# Fitting a nanobody to chorismate mutase AroH

A binder for this site on chorismate mutase AroH must cover nonpolar side chains while accommodating the charged groups and exposed backbone around them. Every structure and binding outcome here comes from computation, not measurement.

Target sequence: MVRGIRGAITVEEDTPEAIHQATRELLLKMLEANGIQSYEELAAVIFTVTEDLTSAFPAEAARQIGMHRVPLLSAREVPVPGSLPRVIRVLALWNTDTPQDRVRHVYLREAVRLRPDLESAQ

Starting nanobody: QLQLVESGGGLVQAGGSLRLSCTASGSVYLMGWFRQGPGKEREFVAVINWEDGTAYYVDSVKGRFTISRDNAKNTLYLQMNSLKSEDTAVYYCAAIAVRRGKYYFYWGKGTRVTVSS

This is the structural model for those sequences.
């Protein structure tokens, strides 16, 4: 059975180091929060970046932590005016028996404002 | 089954230093530290690639903490300097290991660090 894990994090500035550091932090937290025991459990990981992040692929950060066999895709996020700037979003496709309501979605730094259970969620 | 054994936790005054150790019972690909403060979720601290020694840190510890490894002893270290009260947490050793071509994640039991003012 496949579940989606959502993740999001903000980035301080548009540099490769800042993008990669934020992405590693987010991915490692997503793995920990869901008790993922192996990269073999991941079918794919999809990243989006807002238009103000142009200096690196977030997918490189996944390779830096060993996701060499997991299919990775980086894409541009929909540029809705007024949306939160400098956001990296992740959708991980997870092979698991975990029920939909037990999946732990992860929102870090200013991206906590994007959580669906908050009044200001986007 | 990979075993991770942490040590080196304790009570230290703000501004002080501690060194954490974690010994792994077998081959590892990547090792690192997470921490969980009182009432908080577990957060990433630092990770090191076991083969080439490349290290990555969370911003809040950069410049104060140094992660390192001793391949001969199969031991991970975290040197924590200029400690602050917000560094108070249980520190968990974590590892990624390759077994039969697959990557597996392992956790230690944790070692407690308390930073007093």

Numbering is sequential along each chain and follows no antibody scheme. Each round edits the parent, the best design so far.

## Round 1: Phe105Val

Phe105Val increases predicted binding. The binder's Phe105 lies against target Leu31, Gln37 and Tyr39. Valine retains only the packing and backbone hydrogen bond with Gln37, so a compact side chain may let this backbone pairing settle more comfortably. The edit is carried forward.

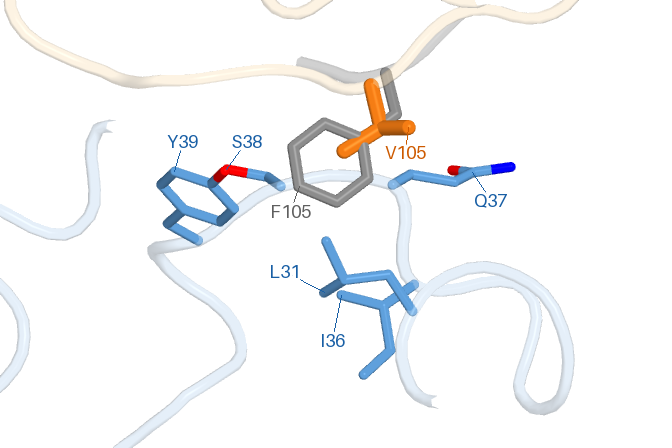
Phe105Val, with the old side chain gray, the new one orange, and target residues including Leu31, Gln37 and Tyr39 blue. Each close-up shows one of several predicted models, with close polar atoms joined by dashes; only those that persist from model to model count as bonds in the text.

## Round 2: Ile96Gln

Under Ile96Gln, the modelled interface becomes much weaker. The binder's Ile96 rests against target Tyr39, whereas the variant has no reliable placement on the target. A polar amide probably makes a poor partner for the ring here. Ile96 stays.

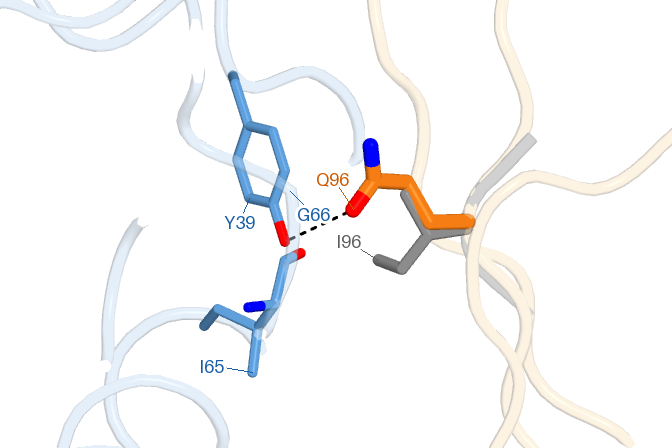
Ile96Gln beside target Tyr39, Ile65 and Gly66.

## Round 3: Tyr103Phe

Tyr103Phe is predicted to strongly disfavor complex formation. The binder's Tyr103 hydrogen-bonds through its backbone to target Ser38 and Tyr39, and touches Tyr39, Gly66 and His68. Phenylalanine lacks only the hydroxyl, yet yields no dependable complex. A polar tip may matter, although the parent shows no hydrogen bond from it. The edit is dropped.

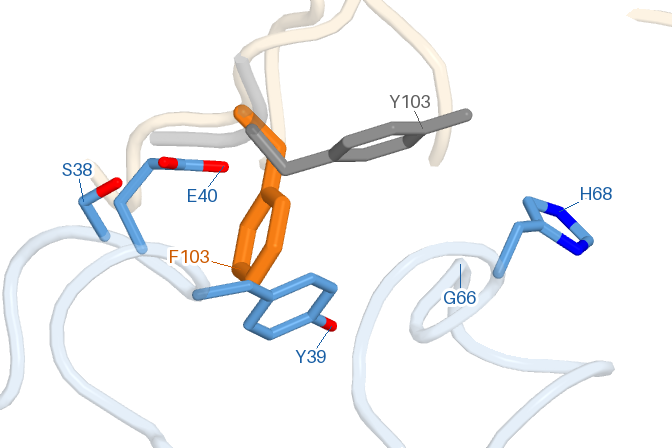
Tyr103Phe overlaid on the parent's pose, near target Ser38, Tyr39, Gly66 and His68.

## Round 4: Arg99Glu

Against the parent, Arg99Glu ranks higher for predicted binding. Neither side chain makes lasting contact with the target, although binder Tyr29 gains a hydrogen bond to the backbone of target Gln64. Local contacts do not explain the gain; the charge reversal may act indirectly. Glu99 is kept.

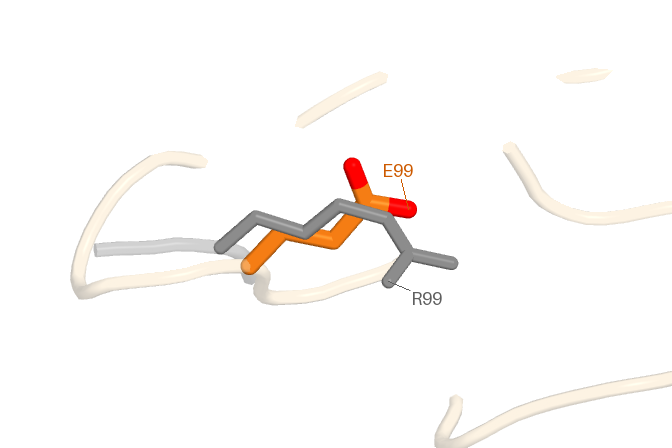
Arg99Glu, with no target residue near enough to show.

## Round 5: Tyr103Leu

Predicted binding deteriorates sharply after Tyr103Leu. The parent's tyrosine reaches target Tyr39, Gly66 and His68, but the variant cannot be positioned with confidence. Like phenylalanine, leucine has no polar end, suggesting that hydrophobic bulk alone is insufficient here. The parent stands.

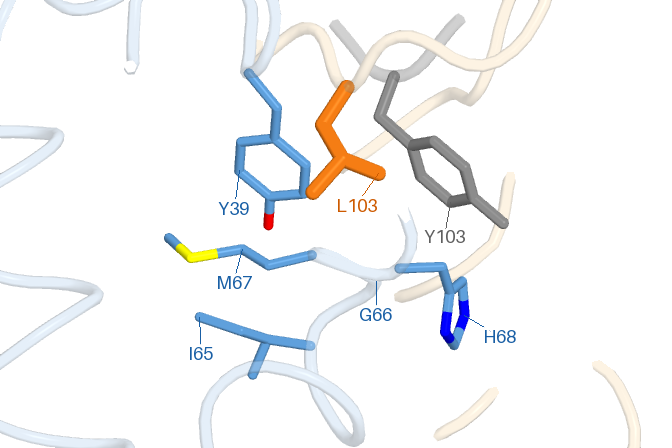
Tyr103Leu overlaid on the parent's pose, near target Tyr39, Gly66 and His68.

## Round 6: Ile96Asp

Ile96Asp brings a large decrease in computed binding. Isoleucine's contact with target Tyr39 gives way to an uncertain binding arrangement. Burying a carboxylate costs favorable interactions with water, which this neighborhood probably cannot repay. The edit is discarded.

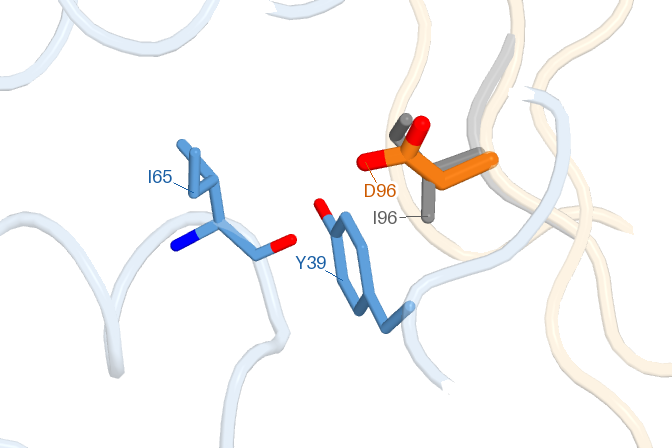
Ile96Asp superimposed on the parent's pose, beside target Tyr39 and Ile65.

## Round 7: Ile96Tyr

With Ile96Tyr, the interface is expected to become far weaker. A ring could in principle replace isoleucine against target Tyr39, but no trustworthy complex emerges. Together with the glutamine and aspartate results, this suggests that size and shape matter alongside nonpolar character. Ile96 remains.

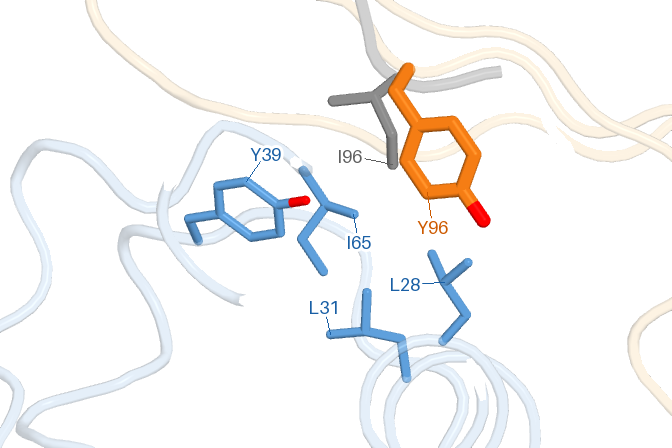
Ile96Tyr superimposed on the parent's pose, among target Leu28, Leu31, Tyr39 and Ile65.

## Round 8: Val105Ile

Val105Ile likely disfavors complex formation, according to the prediction. Isoleucine preserves valine's interactions with target Gln37 and also reaches Leu31. Elsewhere, binder Tyr29 trades its hydrogen bond with target Gln64 for one with His68, and the backbone of binder Gly101 bonds to target Arg69. Phenylalanine also reaches Leu31 and ranks below valine, so extra bulk may cost more than that contact returns. Val105 stays.

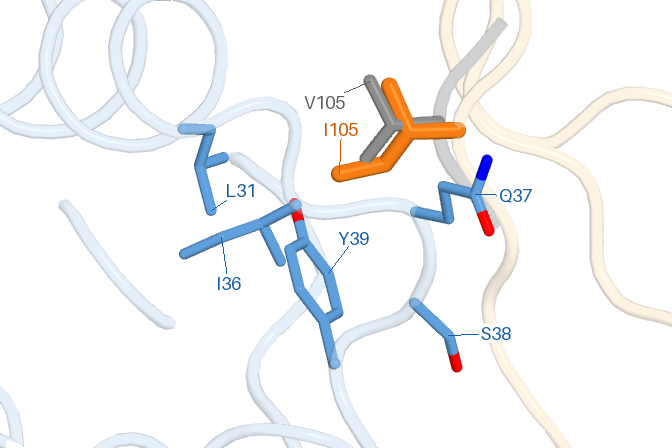
Val105Ile near target Leu31, Ile36 and Gln37.

## Round 9: Tyr29Leu

Compared with the parent, Tyr29Leu ranks far lower for predicted binding. The binder's Tyr29 covers target Ile65 and Gly66 and hydrogen-bonds to the Gln64 backbone. The variant finds no convincing bound position, perhaps because a branched side chain cannot lie along this surface as a flat ring does. The edit is rejected.

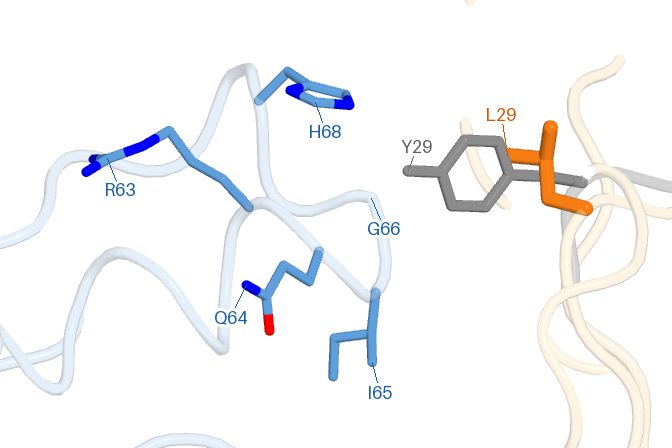
Tyr29Leu beside target Gln64, Ile65 and Gly66.

## Round 10: Tyr29Phe

Modelled binding remains comparable after Tyr29Phe. The ring still covers target Ile65 and Gly66, while the hydrogen bond to Gln64 disappears. The ring therefore seems to contribute more than the hydroxyl. With no clear gain, the parent keeps Tyr29.

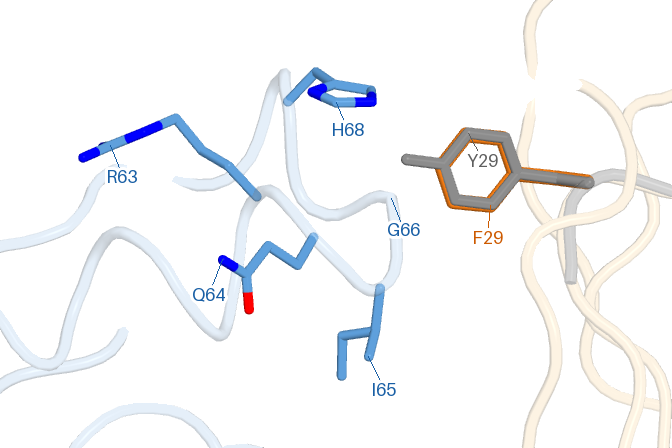
Tyr29Phe beside target Gln64, Ile65 and Gly66.

## Round 11: Tyr103Lys

Tyr103Lys produces an increase in predicted binding. Lysine preserves the backbone-mediated bonds to target Ser38 and Tyr39 and still lies against Tyr39. In place of the ring's packing with Gly66 and His68, it hydrogen-bonds to the Gly66 backbone. Its hydrocarbon stem and terminal amine plausibly supply both reach and a polar tip, a combination that tyrosine shares and phenylalanine and leucine lack. Lys103 joins the parent.

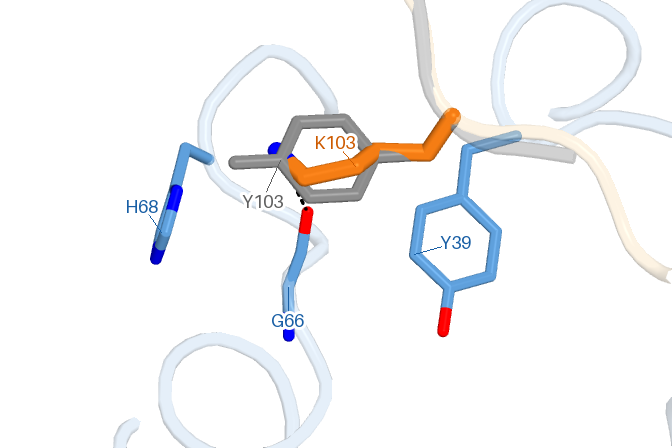
Tyr103Lys with target Tyr39, Gly66 and His68.

## Round 12: Lys103Asn

Lys103Asn severely undermines the modelled interaction. Asparagine maintains the contacts with target Ser38 and Tyr39 but loses the bond to Gly66, and binder Tyr29 no longer touches target His68. Though polar, asparagine appears too short to span the gap. Lys103 is retained.

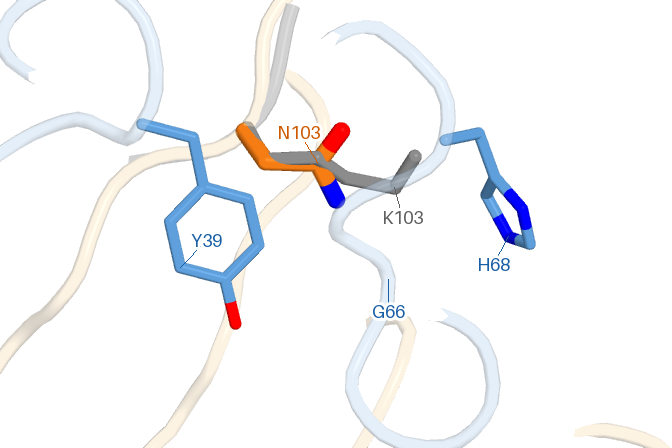
Lys103Asn with target Tyr39, Gly66 and His68.

## Round 13: Val105Asn

Under Val105Asn, the predicted interface weakens greatly. In this parent, valine touches target Ile36 and Gln37. Asparagine adds hydrogen bonds to both but gives up the Ile36 packing. Binder Lys103 also loses its backbone pairing with target Tyr39, and binder Tyr29 its bond to the backbone of target Arg63. Satisfying the amide may pull the wider interface out of alignment. The edit is dropped.

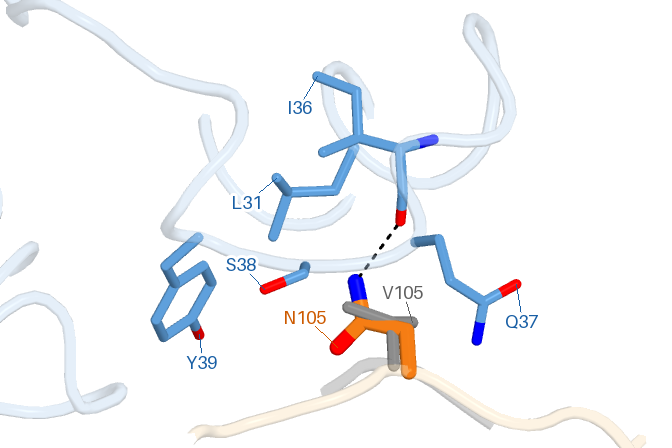
Val105Asn near target Ile36, Gln37 and Tyr39.

## Round 14: Tyr29Arg

Tyr29Arg is expected to weigh heavily against complex formation. The parent's Tyr29 bonds to the backbone of target Arg63 and Gln64 and lies across Gln64, Ile65, Gly66 and His68. Arginine leaves the bound arrangement unresolved. As with leucine, loss of the aromatic ring is a plausible cause. Tyr29 remains.

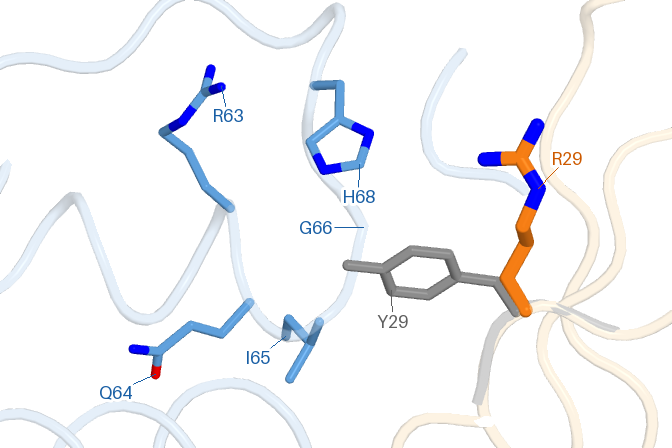
Tyr29Arg overlaid on the parent's pose, near target Arg63, Gln64 and His68.

## Round 15: Tyr56Glu

Set against the parent, Tyr56Glu ranks lower for computed binding. The binder's Tyr56 leans on target Arg24. Glutamate keeps that contact, adds a salt bridge to it and touches Gln21. Binder Phe34 and Lys103 also gain packing with target Lys29 and Gly66, respectively. These gains do not explain the decline, though an exposed salt bridge may be worth less than a ring against arginine. Tyr56 stays.

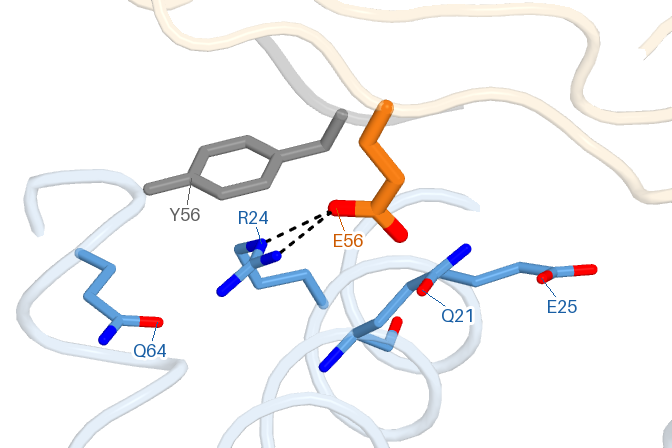
Tyr56Glu beside target Gln21 and Arg24.

## Round 16: Leu30Gly

Predicted binding deteriorates greatly after Leu30Gly. The binder's Leu30 meets target Ile65, whereas glycine holds no persistent contact. New packing of binder Ile96 against target Ile65, and binder Lys103 against target Gly66, does not compensate. Removing the side chain probably leaves a gap and loosens the loop. The parent is unchanged.

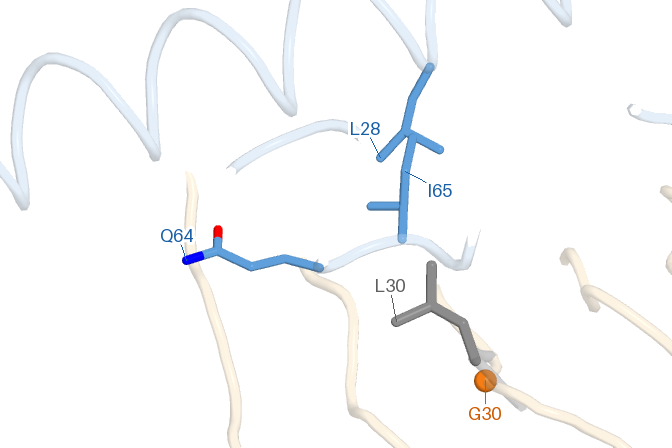
Leu30Gly near target Leu28, Gln64 and Ile65.

## What this target wants from a binder

The best design carries Phe105Val, Arg99Glu and Tyr103Lys. It ranks far above the start for predicted binding, and its interface is modelled with confidence.

Final nanobody: QLQLVESGGGLVQAGGSLRLSCTASGSVYLMGWFRQGPGKEREFVAVINWEDGTAYYVDSVKGRFTISRDNAKNTLYLQMNSLKSEDTAVYYCAAIAVERGKKYVYWGKGTRVTVSS

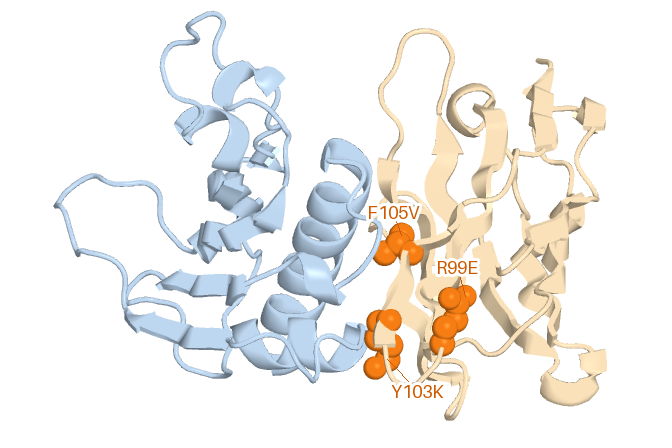
The final complex, with the target pale blue, the binder pale orange, and the side chains from Phe105Val, Arg99Glu and Tyr103Lys as orange spheres.

The predictions favor a binder whose backbone pairs with the target loop from Gln37 to Tyr39. On that binder segment, position 105 does best with compact, nonpolar valine, and position 103 with a long, polar-tipped side chain, preferably lysine reaching target Gly66. They also favor an aromatic ring at binder position 29 over target Ile65 and Gly66, leucine at 30 against Ile65, isoleucine at 96 against Tyr39, and tyrosine at 56 against Arg24. Glutamate is preferred to arginine at 99, for unclear reasons.

Untested contacts extend the interface: binder Phe34, Phe44 and Val47 gather around target Leu28, while binder Glu41 forms salt bridges with target Lys29 and Arg104, and binder Arg42 with target Glu32.

The predictions argue against losing the ring at binder position 29 or 56, removing the side chain at 30, placing polar or larger residues at 96 or 105, and using short or wholly nonpolar residues at 103. Added contacts alone are a poor guide, since several variants gain them and still rank lower.